The target is a carrier domain-containing protein from Pseudomonadota, possibly just one domain of it.

Target sequence: MTGTRVINLLVKIGLPPDLLHSAESDWQLRTDLGLSSAETLHLQVQLEQLGCTGFNLWDTHDYSLQELETMITAPEENAHSALGRSEVNHG

The binder is an antibody Fv, with this starting sequence: VH: QVQLVQSGAEVKKPGASVKVSCKASGYTFAREIYNWVRQAPGQGLEWMGWIHPGKGVTNYAQKVQGRVTMTADTSTSTAYMDLRSLRSDDTAVYYCARKRGEYTNEGMAVWGQGTTVTVSS VL: DIVMTQTPLSLSVTPGQPASISCKSSQSLLYDSGDNFLYWYLQKPGQPPQLLIYKASNRASGVPDRFSGSGSGTDFTLKISRVEAEDVGIYYCMQMLQSPYTFGQGTKVEIK

Co-folded model of the target and the binder:
């Protein structure tokens, strides 16, 4: 994981900074980071406040740290890429 | 509600190794961080490291780096701490600890009962 | 390593009276998120530690409201508004901002 903004956002959501600095970009929010329902709601709101659209953290797709980095870097354009293209075309 | 059950007491000689187990109830084992903390008799608490069982990522305290290996078996929901080249000052109660699942940001909220390791000649 | 210094190391309290424990860190525990990664534990005789306060000021589930935490940066305080017999034990502060995670020396609280 490379983005200081992604790390700070997730620390604000409630995740420990030491763990996040140790995580790899393919770690998933539910499976690997264990986000609770309250944390997921908080993250959804924060991403929307940053201008991210076209995504729903509650759907069956378990988002990765790389997908969050993509969303935060260019919110409106990258929300679709993080969900569809990143998952299918390269992993 | 997660419970952590640790293996029984151990008596070892200097230079030996010890492997302490920590069995977690429930099926969220792989995604939780498991910390190991020890306490020498009459002393305070000393963090030894943590493991993320699902990814196998570890972080060790420098004081025990090179002598400790933390592992996990997700099929049995059991974390392990293996401490090698034991010295008398490794005599302590060893605890595993993790966050309480529903309240994920509580640090070390659930603790095992502790495992006494005695190292004596 | 972040050094955690507790004062006092021992505290003898008349039942029903308040108690206060100070914890000072050698580095700020305030992260860019706005959270202080400071935790308080009570270890009762013969038991594992139990979490009282997380992130400086949040009471853990099941902890009575007579316990409160405050502070930011390098200076933190645990207060017990009215000490009860069940509160006897050793209190530790701990930081989880960066490895190695470190504990204070402990404050032994007893009833006089």
């Amino acid at each position: 994981m490379t983005g200081t903004r992604v790390i700070n956002l997730l620390v604000k959501i409630g995740l420990p900074p030491d763990l996040l600095h140790s995580a790899e970009s393919d770690w998933q929010l539910r499976t690997d980071l264990g986000l609770s329902s309250a944390e997921t709601l908080h993250l959804q709101v924060q991403l929307e406040q940053l201008g991210c659209t076209g995504f729903n953290l509650w759907d069956t797709h378990d988002y990765s740290l790389q997908e969050l980095e993509t969303m935060i870097t260019a919110p409106e354009e990258n929300a679709h890429s993080a969900l569809g293209r990143s998952e299918v075309n390269h992993g | 509600q997660v419970q952590l059950v640790q293996s029984g007491a151990e008596v070892k000689k200097p230079g030996a190794s010890v492997k302490v187990s920590c069995k977690a109830s429930g099926y969220t084992f792989a995604r939780e961080i498991y910390n190991w903390v020890r306490q020498a008799p009459g002393q305070g608490l000393e963090w030894m490291g943590w493991i993320h069982p699902g990814k196998g990522v570890t972080n060790y305290a420098q004081k025990v780096q090179g002598r400790v290996t933390m592992t996990a078996d997700t099929s049995t929901s059991t974390a392990y701490m293996d401490l090698r080249s034991l010295r008398s000052d490794d005599t302590a109660v060893y605890y595993c600890a993790r966050k309480r699942g529903e309240y994920t940001n509580e640090g070390m909220a659930v603790w095992g009962q502790g495992t006494t390791v005695t190292v004596s000649s | 390593d972040i050094v955690m210094t507790q004062t006092p190391l021992s505290l003898s309290v008349t039942p029903g009276q308040p108690a206060s424990i100070s914890c000072k860190s050698s580095q700020s525990l305030l992260y860019d998120s706005g959270d202080n990664f400071l935790y308080w534990y009570l270890q009762k005789p013969g038991q594992p530690p139990q979490l009282l306060i997380y992130k400086a000021s949040n009471r853990a589930s099941g902890v009575p409201d007579r316990f409160s935490g405050s502070g930011s940066g390098t200076d933190f305080t645990l207060k017990i508004s009215r000490v009860e017999a069940e509160d006897v034990g050793i209190y530790y502060c701990m930081q989880m901002l960066q490895s190695p995670y470190t504990f204070g020396q402990g404050t032994k609280v007893e009833i006089k």

The site combines hydrophobic target residues, including Val11, Pro17, Leu19 and Trp27, with the acidic Asp18 and Asp32. Binder residues are marked VH or VL, and numbering runs sequentially along each chain, not by an antibody scheme. Every structure and binding effect here is computed, not measured. Each trial modifies the best design so far, called the parent sequence, and only improvements carry forward.

## Trial 1: VH 50 and 57

Q: Hypothetically, would VH p.Trp50Glu + p.Val57Phe make binding worse or better?

A: Far worse, by prediction. In the parent sequence, VH Trp50 hydrogen-bonds to target Asp18 and rests against it and Leu19, while VH Val57 meets target Trp27. The variant has no reliable pose. A glutamate beside target Asp18 could be repelled, but the two swaps are not separated.

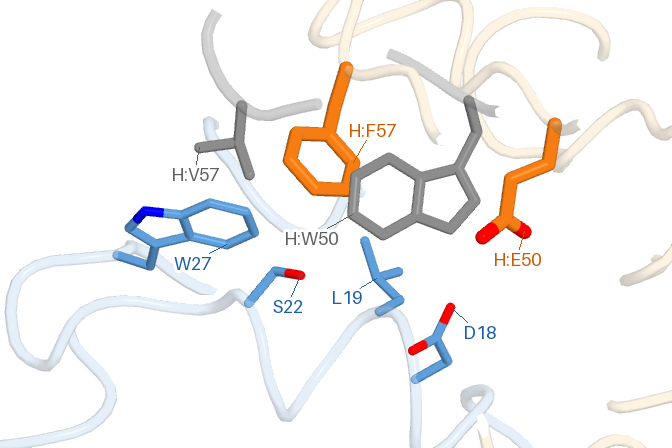
VH p.Trp50Glu + p.Val57Phe, with old side chains gray, new ones orange, and target Asp18, Leu19, Ser22 and Trp27 blue. These views use one predicted model apiece and draw its polar contacts as dashes; only those that persist from model to model count as bonds in the text.

## Trial 2: VL 101

Q: Should we expect VL p.Tyr101Trp to boost binding?

A: No, expect no change. Tryptophan keeps tyrosine's hydrogen bond to target Asp18 but not its packing. That aspartate gains a bond to the VL Ser99 backbone and loses those to VH Trp50 and Asn59.

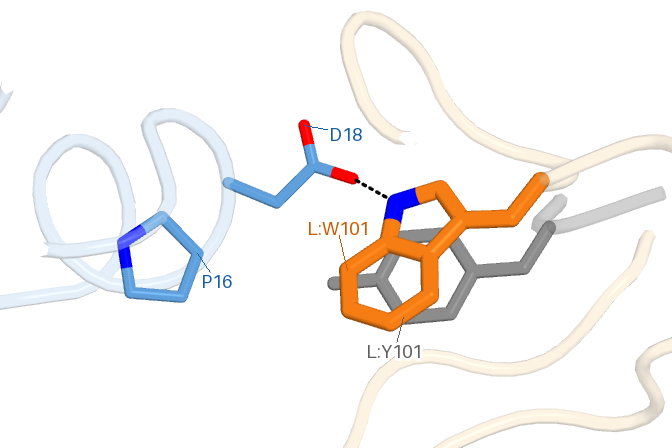
VL p.Tyr101Trp beside target Pro16 and Asp18.

## Trial 3: VH 57

Q: Is the VH p.Val57Tyr variant likely to gain or lose affinity?

A: Likely to lose it. Valine sits against target Trp27, where a large ring may not fit, though the variant's placement is too uncertain to tell.

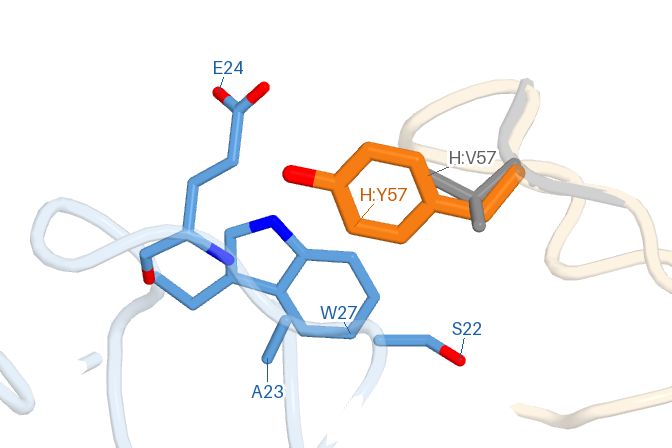
VH p.Val57Tyr overlaid on the earlier pose, near target Ser22, Glu24 and Trp27.

## Trial 4: VH 52

Q: Would you expect VH p.His52Val to loosen the binder's hold?

A: No, the predicted hold is unchanged. Histidine lies against target Trp27 and Asp32 and hydrogen-bonds to the latter's backbone. Valine only grazes these and Leu19, suggesting that histidine's contacts bring little net benefit.

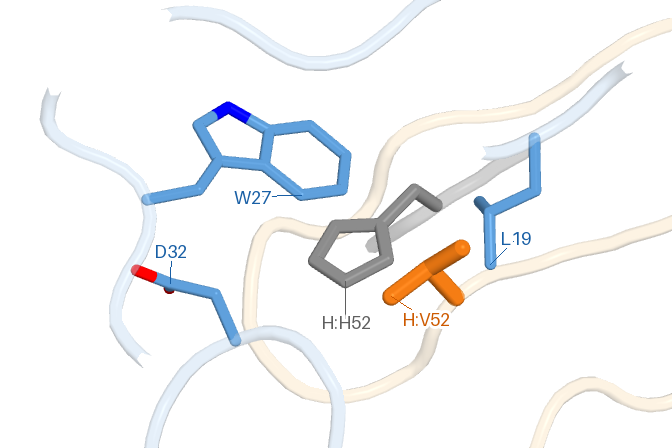
VH p.His52Val with target Leu19, Trp27 and Asp32.

## Trial 5: VH 31

Q: How does VH p.Arg31Asp compare with the parent sequence in affinity?

A: The predictions match closely. Arginine bonds to the backbone of target Arg30 and contacts Thr31 and Gly34, whereas aspartate keeps only Gly34. Even charge reversal appears tolerable here.

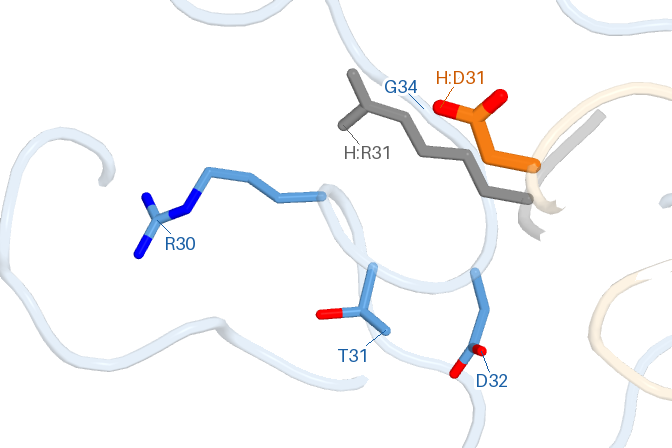
VH p.Arg31Asp near target Arg30, Thr31 and Gly34.

## Trial 6: VH 55

Q: Does VH p.Lys55Glu weaken or strengthen the grip?

A: It greatly weakens the predicted grip. Lysine lies along target Trp27 and forms a salt bridge with Asp32. No dependable pose emerges for glutamate, but it plausibly turns that attraction into repulsion.

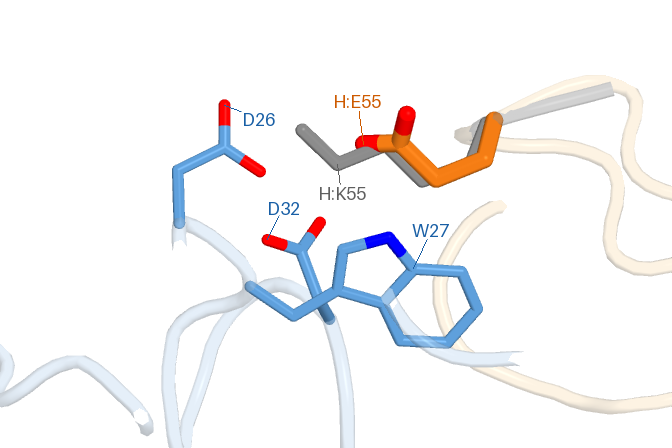
VH p.Lys55Glu overlaid on the earlier pose, with target Asp26, Trp27 and Asp32.

## Trial 7: VH 52

Q: Would VH p.His52Tyr make binding worse or better?

A: Better, by prediction, and the swap enters the parent sequence. Like histidine, tyrosine contacts target Trp27 and bonds to the Asp32 backbone, but it also meets Leu19 and bonds to the Leu33 backbone. Its longer, hydroxyl-tipped side chain seems suited to spanning hydrophobic and polar groups. Elsewhere, VH Ile33 gains packing with target Pro16, and VH Glu102 bonds to target Ser36.

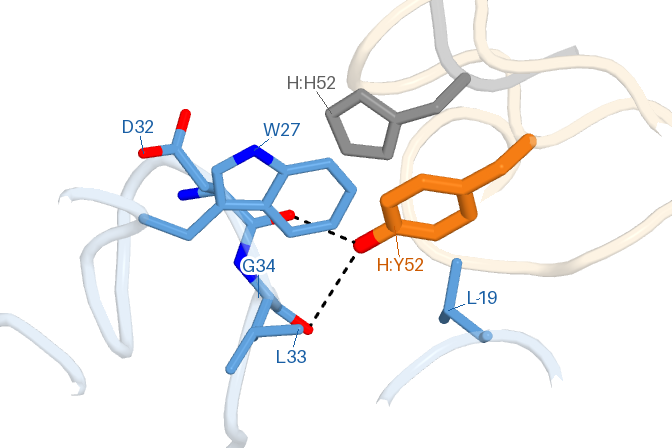
VH p.His52Tyr among target Leu19, Trp27, Asp32 and Leu33.

## Trial 8: VH 33 and 105

Q: Should we expect VH p.Ile33Leu + p.Asn105Asp to boost binding?

A: No, expect no change. Leucine covers target Pro16 and Leu19 as isoleucine does. Aspartate gives up asparagine's contact with target Gly14, whose backbone gains a possibly compensating bond from VH Lys99.

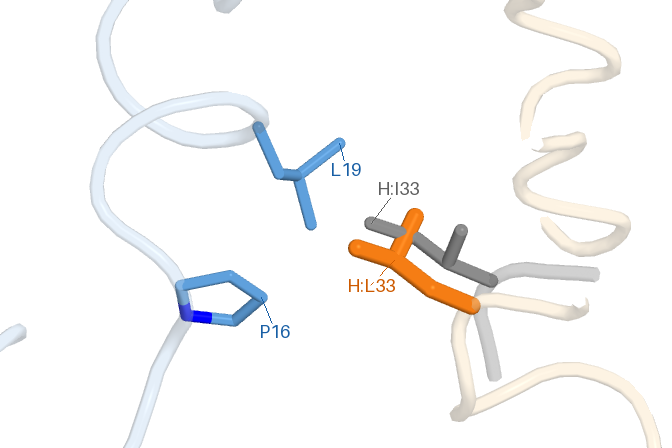
VH p.Ile33Leu beside target Pro16 and Leu19.

## Trial 9: VH 50

Q: Is VH p.Trp50Met likely to gain or lose affinity?

A: Likely to lose it. Tryptophan offers a broad face to target Asp18 and Leu19, plus a hydrogen bond to Asp18. Flexible methionine cannot donate that bond and makes no lasting contact, so hydrophobicity alone seems insufficient.

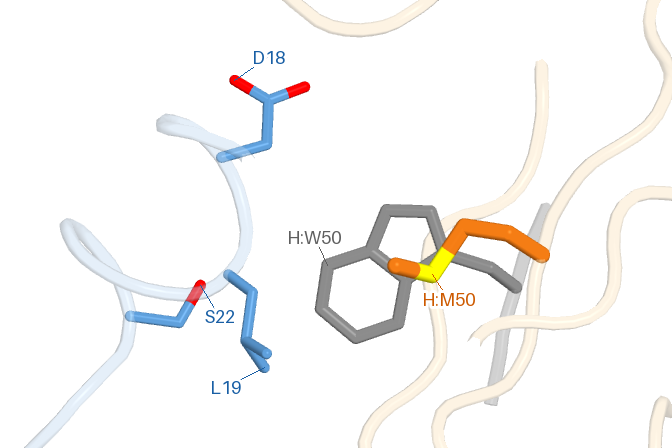
VH p.Trp50Met with target Asp18, Leu19 and Ser22.

## Trial 10: VH 54

Q: Would you expect VH p.Gly54Leu to loosen the hold?

A: No, it tightens the predicted hold and carries forward. Glycine has no stable contact, while leucine settles against target Asp32, probably filling unused space at the interface.

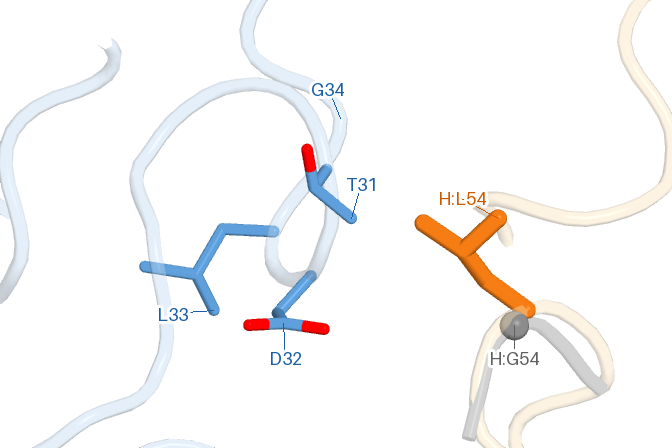
VH p.Gly54Leu near target Thr31, Asp32 and Leu33.

## Trial 11: VL 31

Q: How does VL p.Tyr31Leu compare with the parent sequence?

A: Its computed affinity is about the same. Tyrosine contacts target Val11, Pro17 and His21, hydrogen-bonding to the last, while leucine retains only Val11. VH Arg31 also stops packing against target Gly34, and VL Ser33 against target Val11. The contacts do not explain why these losses cost so little.

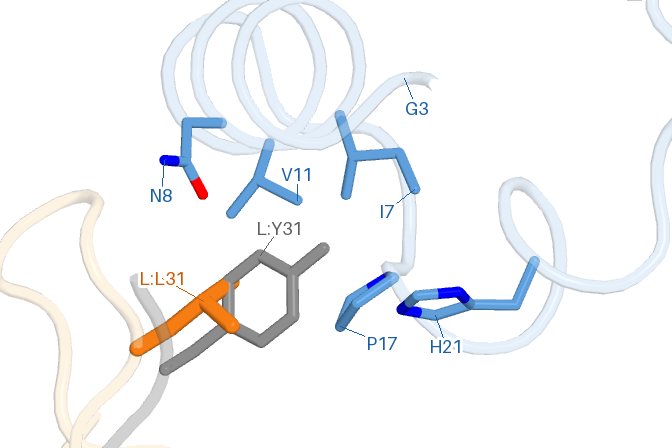
VL p.Tyr31Leu with target Val11, Pro17 and His21.

## Trial 12: VH 30 and 105

Q: Does VH p.Ala30Thr + p.Asn105Ala weaken or strengthen the grip?

A: It is predicted to weaken it. Neither residue at VH 30 steadily engages the target. VH Asn105 bonds to the target's Val11 backbone and rests on Gly14, which alanine merely brushes. New contacts elsewhere, including a salt bridge from VH Lys99 to target Glu39, apparently do not compensate. Losing asparagine may be the cause, but neither swap is tested alone.

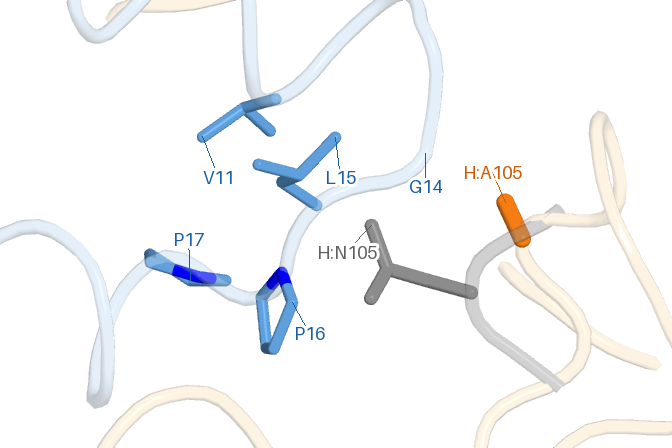
VH p.Asn105Ala near target Val11 and Gly14.

## Trial 13: VH 52 and 59

Q: Hypothetically, would VH p.Tyr52Leu + p.Asn59Pro make binding worse or better?

A: Far worse, as modelled. Leucine keeps target Leu19 but loses Trp27 and both of tyrosine's backbone bonds. Proline cannot replace asparagine's hydrogen bond to target Asp18. Packing also lapses between VH Trp50 and target Asp18, and between VH Leu54 and target Asp32. Either swap could contribute.

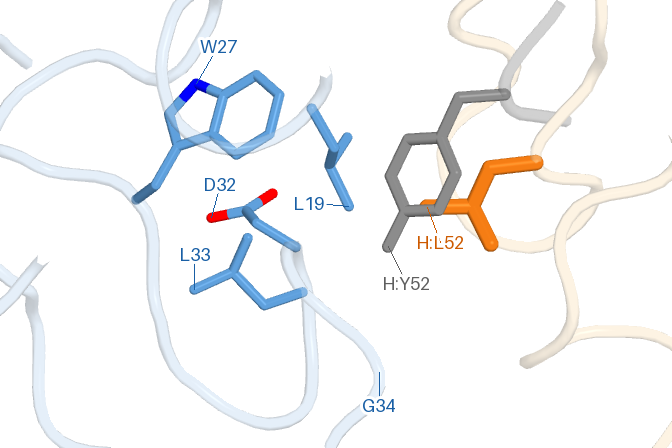
VH p.Tyr52Leu with target Leu19, Trp27, Asp32 and Leu33.

## Trial 14: VH 52

Q: Should we expect VH p.Tyr52Leu alone to boost binding?

A: No, expect a steep decline. Again leucine reaches only target Leu19, so this swap suffices for a large loss without the proline. The likely reason is that it has neither a ring for target Trp27 nor a hydroxyl for the Asp32 and Leu33 backbone.

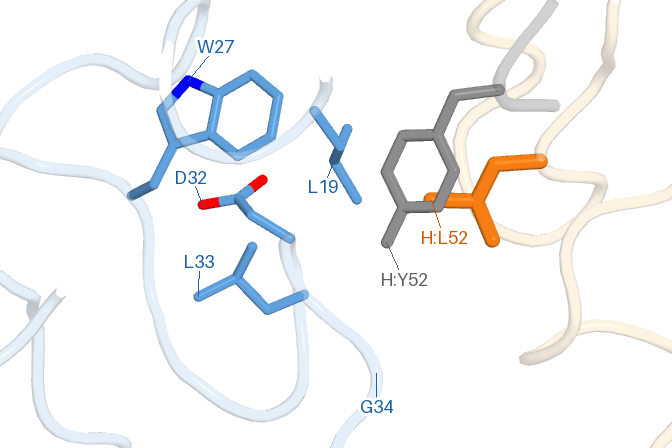
VH p.Tyr52Leu beside target Leu19, Trp27 and Asp32 through Gly34.

## Trial 15: VH 104

Q: Is VH p.Thr104Pro likely to gain or lose affinity?

A: Likely to gain it, and the swap is kept. Threonine only skims target Ile13 and Gly14, and proline has no persistent contact, so contacts do not explain the gain. Proline may stiffen the CDR-H3 loop in a useful shape.

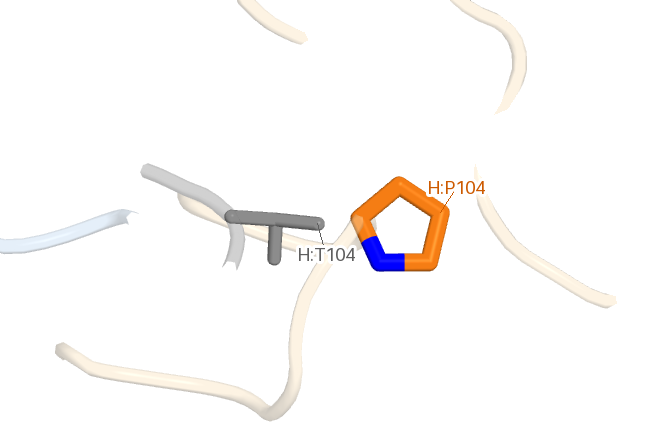
VH p.Thr104Pro, with the old binder overlaid on the new pose and no target residue close enough to draw.

## Trial 16: VH 33 and VL 33

Q: Would you expect VH p.Ile33Leu + VL p.Ser33Arg to loosen the hold?

A: No, the predicted hold tightens, and both swaps carry forward. Leucine preserves the packing against target Pro16 and Leu19. Arginine gives up serine's contacts with target Val11 and Lys12 and finds no steady partner. Nearby, however, VL Leu30 gains a backbone-to-backbone bond with target Met1, while VL Tyr31 meets target Thr2 and bonds to the Gly3 backbone. This engagement of the target's N-terminus may explain the gain, though neither swap can be credited alone.

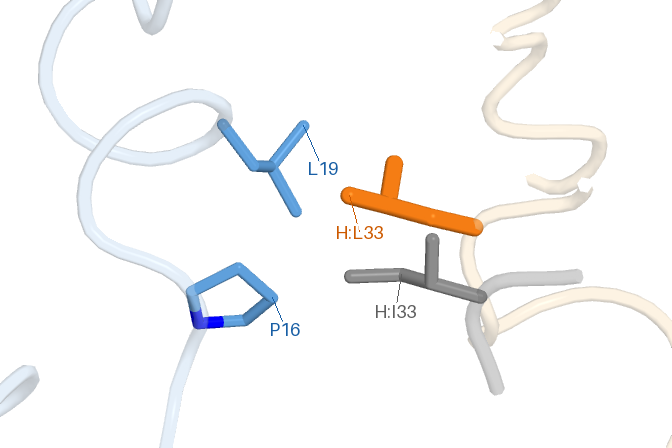
VH p.Ile33Leu with target Pro16 and Leu19.

## Trial 17: VH 31

Q: How does VH p.Arg31Asn compare with the parent sequence?

A: It matches closely in predicted affinity. Asparagine keeps arginine's bond to the target's Gly34 backbone but loses the packing there and a salt bridge to Glu39. That bridge seems to add little, consistent with the earlier tolerance of aspartate.

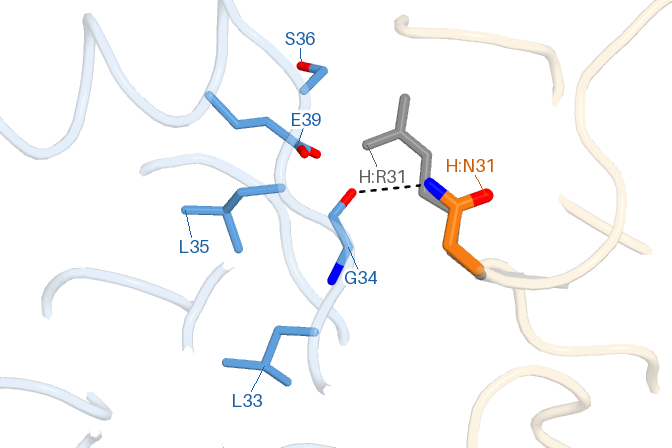
VH p.Arg31Asn near target Gly34 and Glu39.

## Trial 18: VH 103 and VL 31

Q: Does VH p.Tyr103Ser + VL p.Tyr31Leu weaken or strengthen the grip?

A: It weakens the modelled grip. Neither residue at VH 103 holds a target contact. VL Tyr31 now touches target Met1, Thr2, Val11 and Pro17 and bonds to Gly3, Asn8 and His21. Leucine keeps just Val11 and Pro17, and VL Leu30 and Asp32 lose their bonds to the target's N-terminus. VL Tyr31 may matter more than in trial 11, or VH Tyr103 may support its own loop.

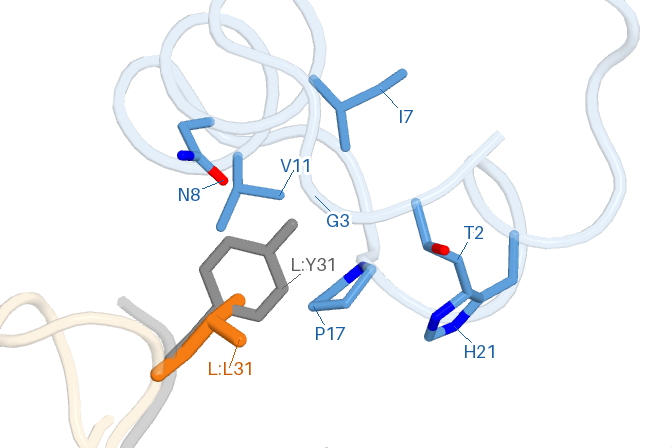
VL p.Tyr31Leu among target Thr2, Gly3, Asn8, Val11, Pro17 and His21.

## What the target wants

The best design comes from trial 16 and is predicted to bind far better than the start. It carries VH p.Ile33Leu + p.His52Tyr + p.Gly54Leu + p.Thr104Pro and VL p.Ser33Arg.

Final sequence: VH: QVQLVQSGAEVKKPGASVKVSCKASGYTFARELYNWVRQAPGQGLEWMGWIYPLKGVTNYAQKVQGRVTMTADTSTSTAYMDLRSLRSDDTAVYYCARKRGEYPNEGMAVWGQGTTVTVSS VL: DIVMTQTPLSLSVTPGQPASISCKSSQSLLYDRGDNFLYWYLQKPGQPPQLLIYKASNRASGVPDRFSGSGSGTDFTLKISRVEAEDVGIYYCMQMLQSPYTFGQGTKVEIK

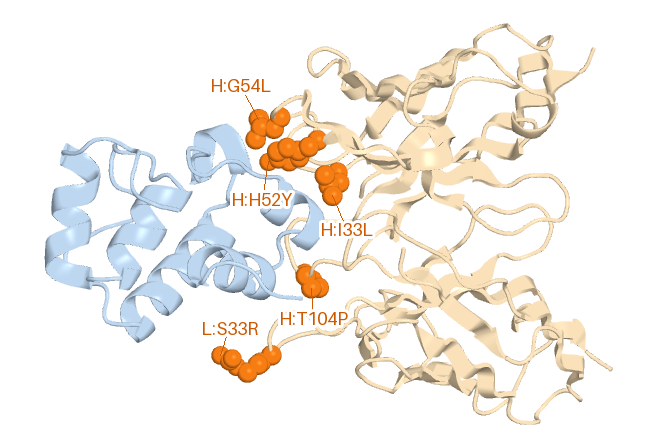
The final complex, with the target pale blue, the binder pale orange and side chains that differ from the start as orange spheres.

The predictions favor an interface built on CDR-H2. They prefer tryptophan at VH 50 for target Asp18 and Leu19, and tyrosine at VH 52 for target Trp27 and the Asp32 and Leu33 backbone. Around target Asp32, they favor leucine at VH 54 for packing and lysine at VH 55 for charge, with a compact valine at VH 57 against target Trp27.

Beyond this core, they favor proline at VH 104 and a CDR-L1 that reaches the target's N-terminus, seen with VH Leu33 and VL Arg33 together. Keeping VL Tyr31 and VH Asn105 looks prudent, though that evidence comes from paired swaps and each is also replaced once without loss. VH 31 tolerates both aspartate and asparagine. The predictions argue against an acid at VH 55, a bulky ring at VH 57, and giving up VH Trp50 or Tyr52 for a nonaromatic side chain.